The target was a bactofilin family protein from Lunatimonas.

Target sequence: MWNSSKRSENTNNGMVITSFFAEGFKMIGDLESTCDIRVEGVIEGNISTTKKIVVGKTGQVIGNVKAANLCILGEFVGDAFVGELAKIESSGCVTGNLQSVSFHIEPGASVEATLKKISSERWEDISLEHLPYEVDKRSNSNLHLSVG

Starting binder sequence: NKKSKKKSKRREEVIDIDVGPLSEKILEAFMEEASKYLKKKGIPAAFQYMGGRITILLRNVPEDVDPKKVLEEFMEKYKDKIEELKKEEEEEQ

All structures and binding outcomes described here were predicted by computation, and none was measured in an assay.

## Mutant 1: R53W

Carrying R53W, the binder was predicted to bind far worse than the starting design, which remained the reference. Arg53, on the binder's third strand, had made no stable target contact. Tryptophan packed against target Arg7, and the binder shifted, bringing its Lys39 and Tyr49 against target Glu23 and Met15. These added contacts did not explain the loss.

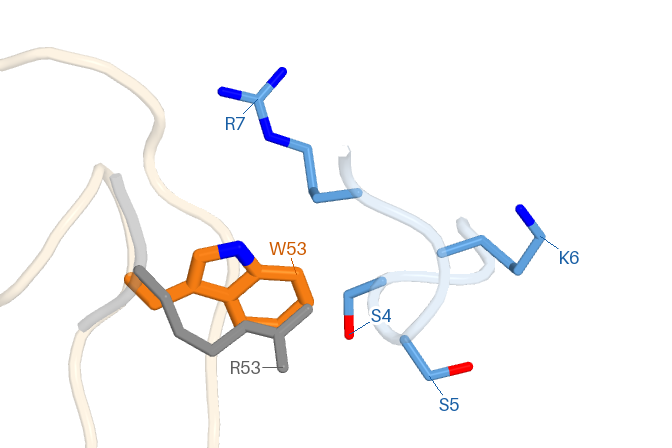
R53W near target Ser4, Ser5, Lys6 and Arg7, with the old side chain gray, the new one orange and target residues blue. In every panel, a dashed line is a polar contact in that particular model; only those that persist from model to model count as bonds in the text.

## Mutant 2: Q48H

Between Q48H and the reference, the predicted advantage lay with the mutant, which became the new reference. Gln48, on the binder's second strand, had only grazed target Thr18 and Ser19. Histidine hydrogen-bonded to Ser19 and the Thr18 backbone, with a shift in pose. Its rigid, polar ring probably placed hydrogen-bonding groups more effectively than flexible glutamine had.

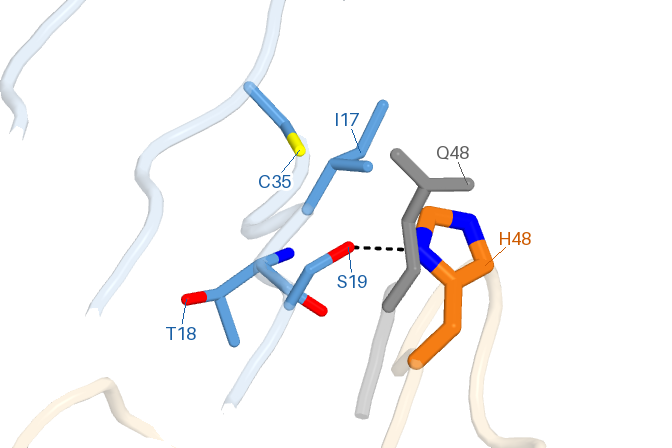
Q48H with target Ile17, Thr18, Ser19 and Cys35.

## Mutant 3: R59Y

The model indicated that R59Y greatly weakened the interface, and it was discarded. Binder Arg59, in a loop, had rested on target Phe25 and hydrogen-bonded to the Lys26 backbone. Tyrosine kept only the packing, and the pose shifted. The lost bond may have contributed, as may a poor fit of the bulky ring.

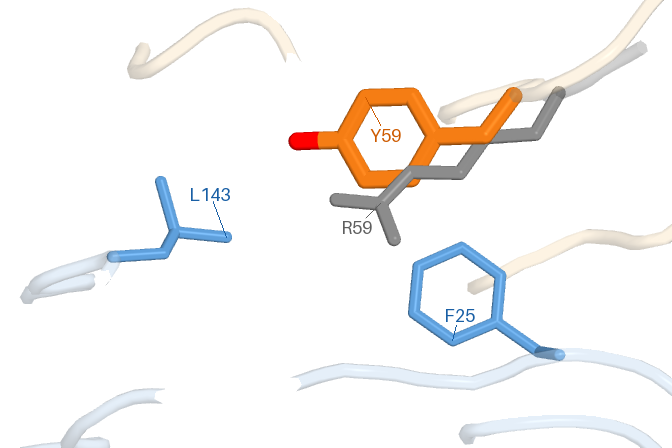
R59Y near target Phe25 and Leu143, with the old binder laid onto the new pose.

## Mutant 4: P21L and L57Y

Together, P21L and L57Y improved predicted binding, and both entered the reference. In a binder loop, Leu21 brushed target Met15, whereas proline had lacked a stable contact. On the third strand, Tyr57 packed against target Phe25 as leucine had, perhaps benefiting from contact between aromatic rings, although neither substitution was tested alone. Binder Arg59 lost its hydrogen bond to target Lys26, so that bond was evidently dispensable here.

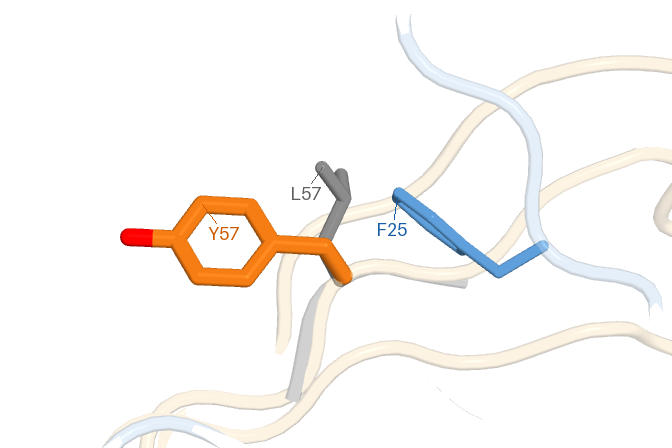
L57Y beside target Phe25, with the old binder laid onto the new pose.

## Mutant 5: D18S and E24S

For D18S with E24S, the predicted result was parity with the reference, and neither was retained. Binder position 18, on the first strand, stayed out of contact. On the first helix, Ser24 removed a negative charge near target Asp36 and lightly touched Asn13 and Val16. Relieving this apparent repulsion brought no evident benefit.

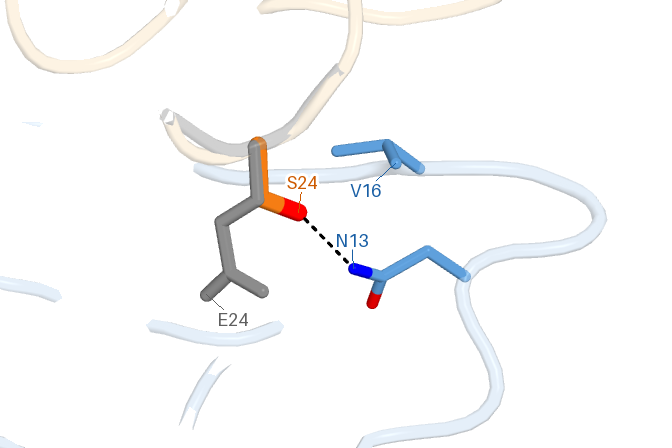
E24S near target Asn13 and Val16, with the old binder laid onto the new pose.

## Mutant 6: A45S and A46D

With A45S and A46D, the binder was expected to bind far worse, and the pair was rejected. On its second strand, Ala45 had formed a backbone hydrogen bond with target Ala22, and Ala46 had nestled against Phe21 and Phe25. The mutant could not be placed with confidence. Burying aspartate against aromatic rings was a plausible cause, though its effect was not separated from that of serine.

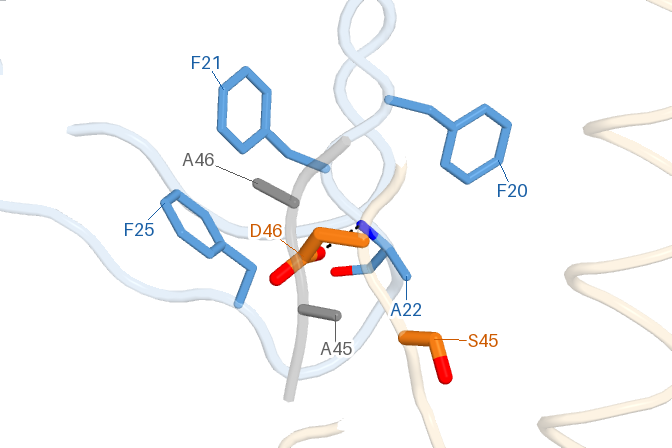
A45S and A46D with target Phe20, Phe21, Ala22 and Phe25.

## Mutant 7: A46L and F47L

When A46L with F47L was compared with the reference, the prediction strongly favored the reference. Binder Leu46 touched target Ser19 as well as Phe21 and Phe25, while Leu47 preserved the backbone bond and packing with Phe20. Binder Ser35 gained contacts with target Phe20, Ala22 and Glu23, but Tyr57 lost Phe25. The larger residue at 46 may have crowded this aromatic patch, and the smaller one at 47 may have covered Phe20 less well.

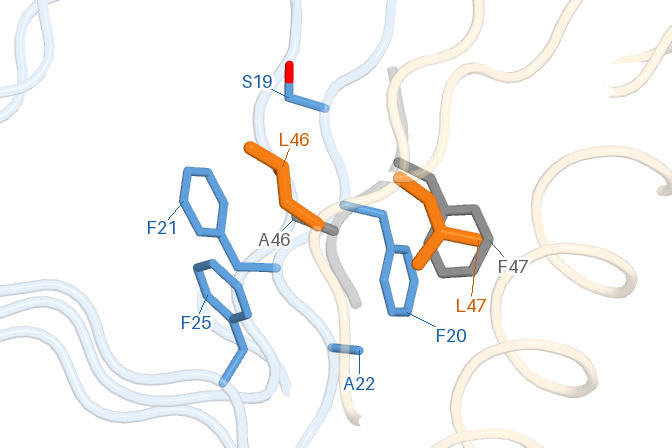
A46L and F47L with target Ser19, Phe20, Phe21, Ala22 and Phe25.

## Mutant 8: F47G and Y49L

According to the model, F47G with Y49L severely weakened the interface, and the reference stood. Binder Phe47 and Tyr49 had paired through their backbones with target Phe20 and Thr18, their rings lying against Phe20 and Val16, respectively. No reliable pose emerged for the mutant. Removing both rings and introducing flexible glycine probably undermined the strand pairing.

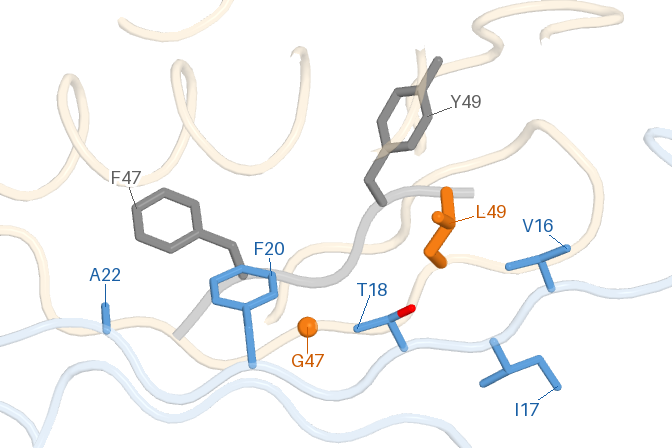
F47G and Y49L with target Val16, Ile17, Thr18, Phe20 and Ala22.

## Mutant 9: M50E and R59Q

M50E and R59Q jointly made the binder a better predicted partner, and this mutant became the reference. On the binder's second strand, Glu50 lay against target Ile17 as methionine had, presumably through its methylene groups. Binder Gln59 stayed on target Phe25 and restored the hydrogen bond to the Lys26 backbone. Its amide may have suited that bond, but the gain could be assigned only to the pair.

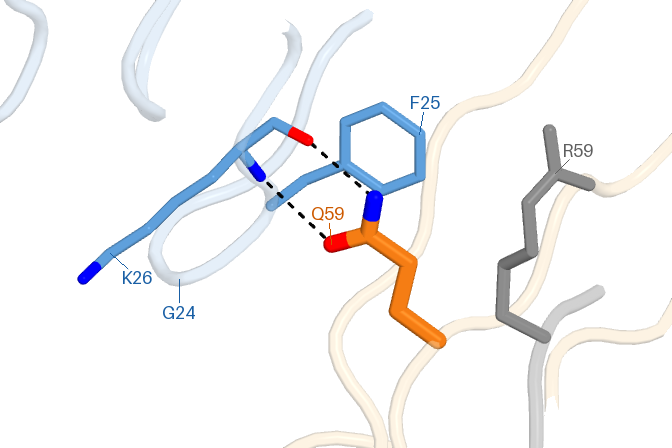
R59Q with target Gly24, Phe25 and Lys26.

## Mutant 10: Y57L and Q59S

Binding computed for Y57L with Q59S fell below that of the reference, so both were dropped. Binder Leu57 and Ser59 still touched target Phe25, but the bond to the Lys26 backbone disappeared. Serine was probably too short to reach it, and the two smaller side chains may have enclosed Phe25 less fully.

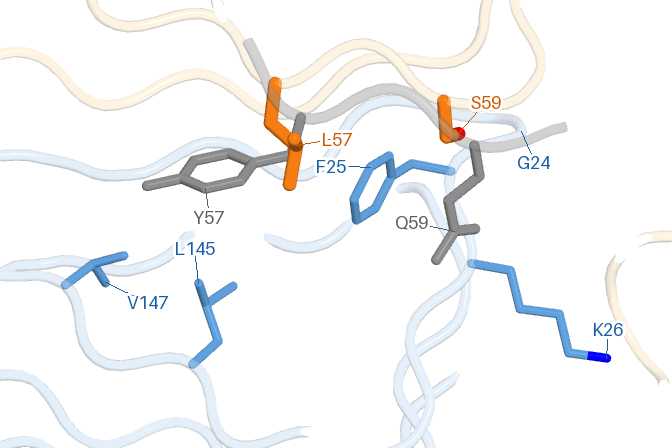
Y57L and Q59S with target Gly24, Phe25, Lys26, Leu145 and Val147.

## Mutant 11: Y37R and P44N

Bearing Y37R and P44N, the binder was predicted to bind much like the reference, which was kept. Position 37, on its first helix, had no stable target contact in either form. In a binder loop, Asn44 retained proline's packing on target Gly24 and Phe25 and added a hydrogen bond to the Gly24 backbone. The salt bridge from binder Lys39 to target Glu23 was lost, possibly offsetting that addition.

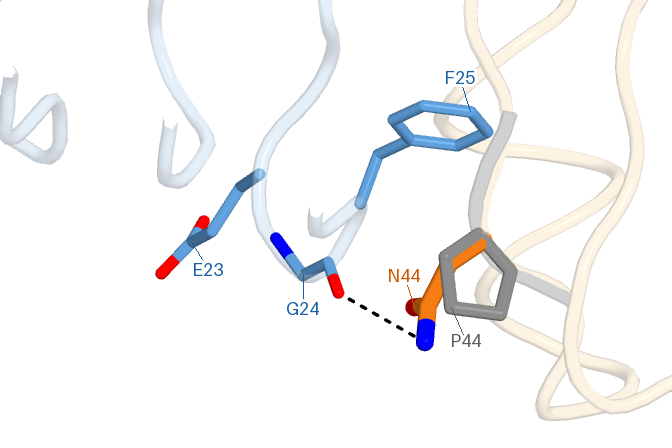
P44N with target Glu23, Gly24 and Phe25.

## Mutant 12: K6S and P44N

The comparison of K6S plus P44N with the reference ended in a predicted tie, and neither was adopted. Binder loop position 6 made no lasting target contact as lysine or serine. Asn44 again bonded to the backbone of target Gly24, while binder Lys39 exchanged its salt bridge with target Glu23 for a hydrogen bond to that residue's backbone.

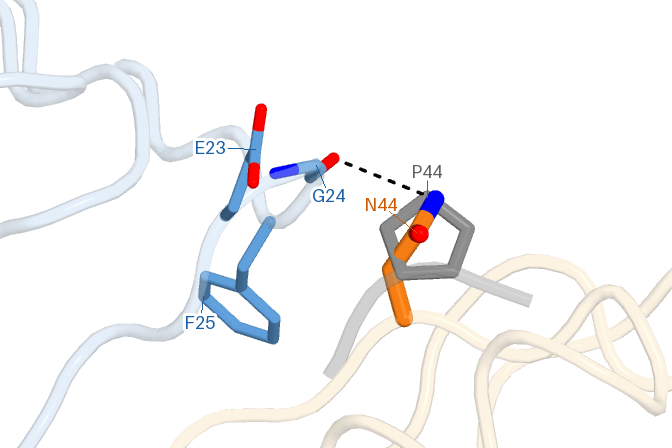
P44N, in the mutant also carrying K6S, beside target Glu23, Gly24 and Phe25.

## Mutant 13: H48V and Y57L

In the model, H48V with Y57L weakened the interface, and the pair was set aside. Binder His48 had bonded to target Thr18 and Ser19 and packed against Val147. Valine, with no polar side-chain group, merely skimmed Thr18 and Ser19, while binder Leu57 remained on target Phe25. The loss was consistent with the earlier benefit of histidine, although Y57L may have contributed.

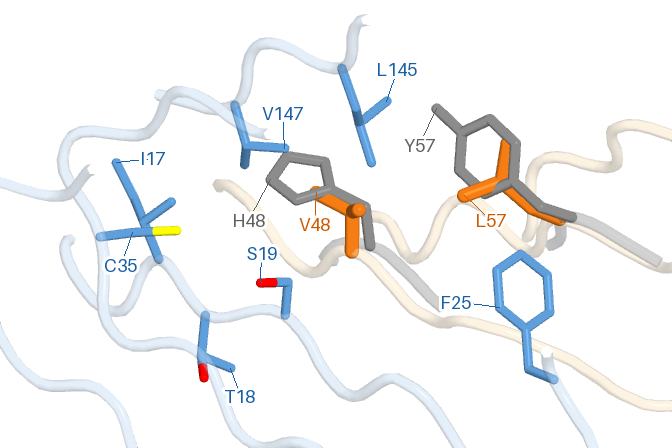
H48V and Y57L with target residues including Thr18, Ser19, Phe25 and Val147.

## Mutant 14: L22R and A46G

L22R combined with A46G made predicted binding far worse, leaving the reference unchanged. In a binder loop, Arg22 gave up leucine's light contact with target Val16. Binder Gly46 made only glancing contact with target Phe20, Phe21 and Phe25, and binder Leu27 lost its packing on target Thr18. Removing the alanine methyl group may have left a cavity and loosened the strand, though this substitution was not isolated.

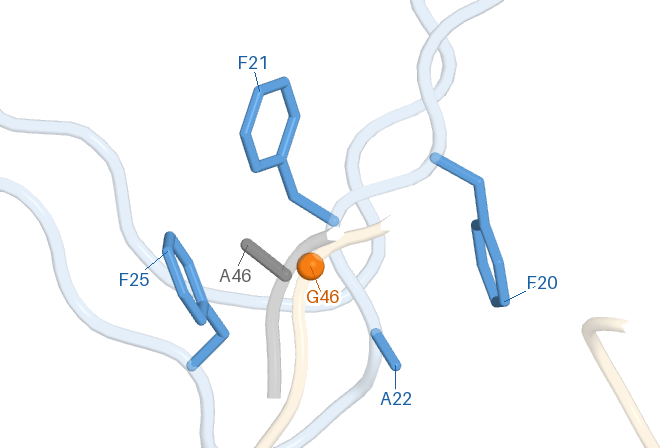
A46G with target Phe20, Phe21, Ala22 and Phe25.

## Mutant 15: P44N

Examined alone, P44N gave predicted binding on a par with the reference, and proline was retained. Binder Asn44 once more added a bond to the target Gly24 backbone, while binder Lys39 traded its salt bridge with target Glu23 for a backbone contact. The polar gains and losses appeared to balance.

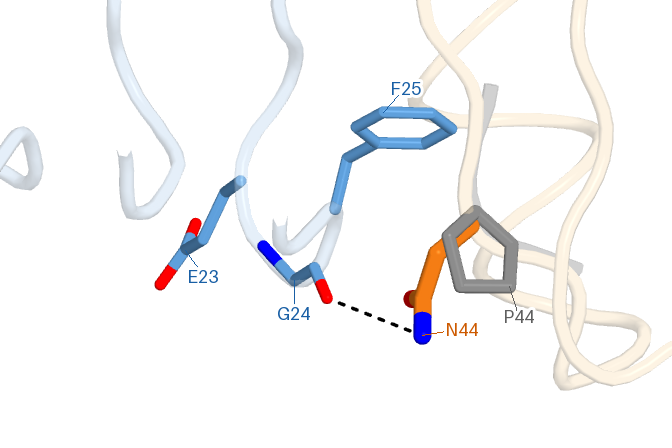
P44N alone, with target Glu23, Gly24 and Phe25.

## Mutant 16: Y49L and Q59Y

Carrying Y49L and Q59Y, the binder was predicted to bind far worse and was not taken forward. Binder Tyr49 had contacted target Val16 and Thr18, and Gln59 had engaged Phe25 and Lys26, but the mutant's placement was too uncertain to assign contacts. Tyrosine at 59 had already fared poorly alone, and Y49L had appeared in another mutant lacking a reliable pose, so either could have been responsible.

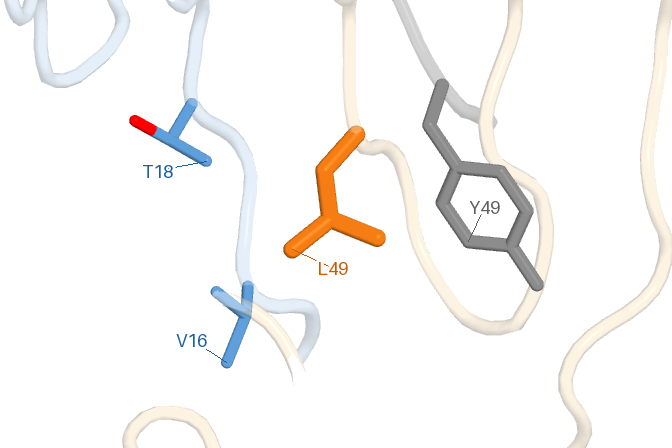
Y49L near target Val16 and Thr18.

## Mutant 17: L21P and F47L

Against L21P with F47L, the reference held the predicted advantage and was kept. Binder position 21 had no stable target contact with either residue, and Leu47 maintained the backbone bond and packing with target Phe20. The contacts therefore offered no clear explanation. Leucine may have covered Phe20 less well, or proline may have altered the loop.

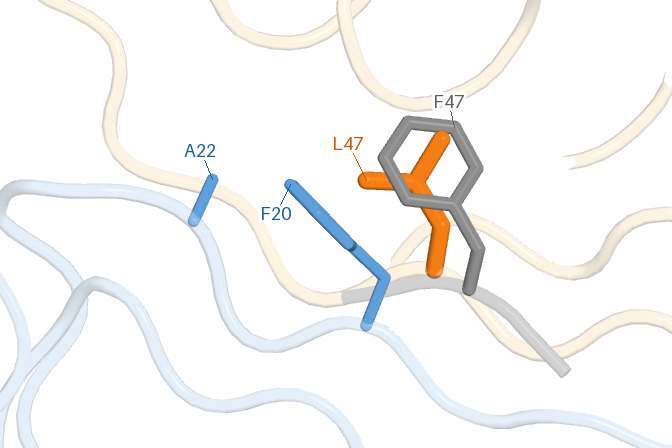
F47L with target Phe20 and Ala22.

## Mutant 18: E24R and A45V

The model suggested that E24R with A45V left the interface about as strong as before, and neither was incorporated. Binder Glu24 had rested on target Val16, near the like charge of Asp36, whereas arginine formed a salt bridge with Asp36. Binder Val45 kept the backbone bond to target Ala22. As in the E24S mutant, removing the charge conflict yielded no net gain.

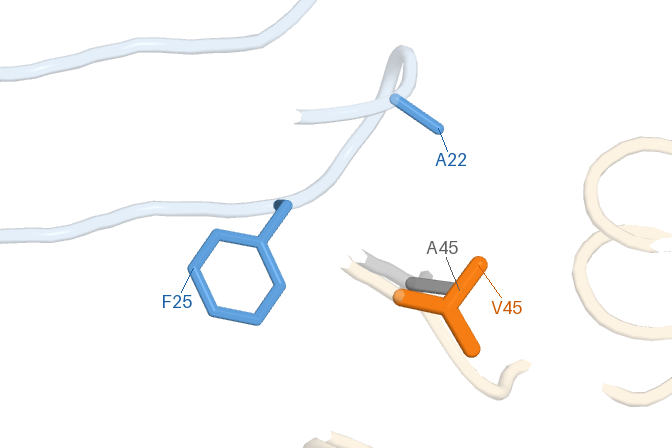
A45V with target Ala22 and Phe25.

## The final design

The best design overall was mutant 9, which carried P21L, Q48H, M50E, L57Y and R59Q. It was predicted to bind far better than the starting design, with a confidently modelled interface.

Final binder sequence: NKKSKKKSKRREEVIDIDVGLLSEKILEAFMEEASKYLKKKGIPAAFHYEGGRITIYLQNVPEDVDPKKVLEEFMEKYKDKIEELKKEEEEEQ

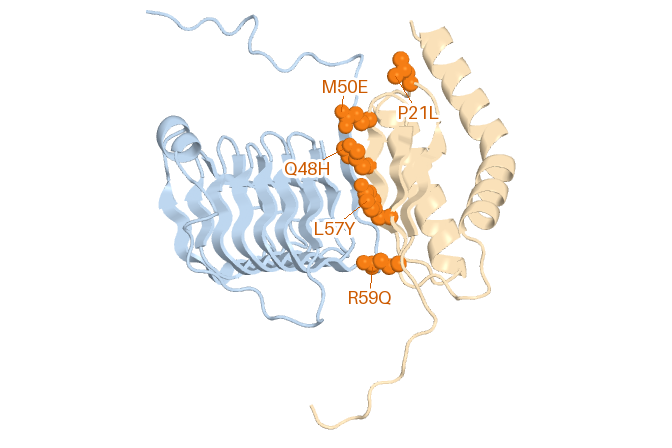
The final complex, with the target pale blue, the binder pale orange and side chains that differ from the start shown as orange spheres.

The predictions favored a binder strand pairing through the backbone at positions 45, 47 and 49 with target Ala22, Phe20 and Thr18. The clearest side-chain preference was for histidine at 48, hydrogen-bonding to target Thr18 and Ser19. Evidence from paired substitutions supported a small nonpolar residue at 46, against target Phe21 and Phe25, and aromatic residues at 47 and 49, against Phe20 and Val16. Target Phe25 was best accommodated by binder Tyr57 with Gln59, whose amide could also reach the Lys26 backbone. Binder Leu27 and Met31 supplied nonpolar packing from the helix, though neither was varied.

Binder positions 24 and 44 tolerated the alternatives tried without predicted gain, and 45 and 50 accepted valine and glutamate, respectively. The predictions argued against tryptophan at 53 and tyrosine at 59 and, less directly, against making position 46 larger, smaller or charged, or removing the rings at 47 and 49.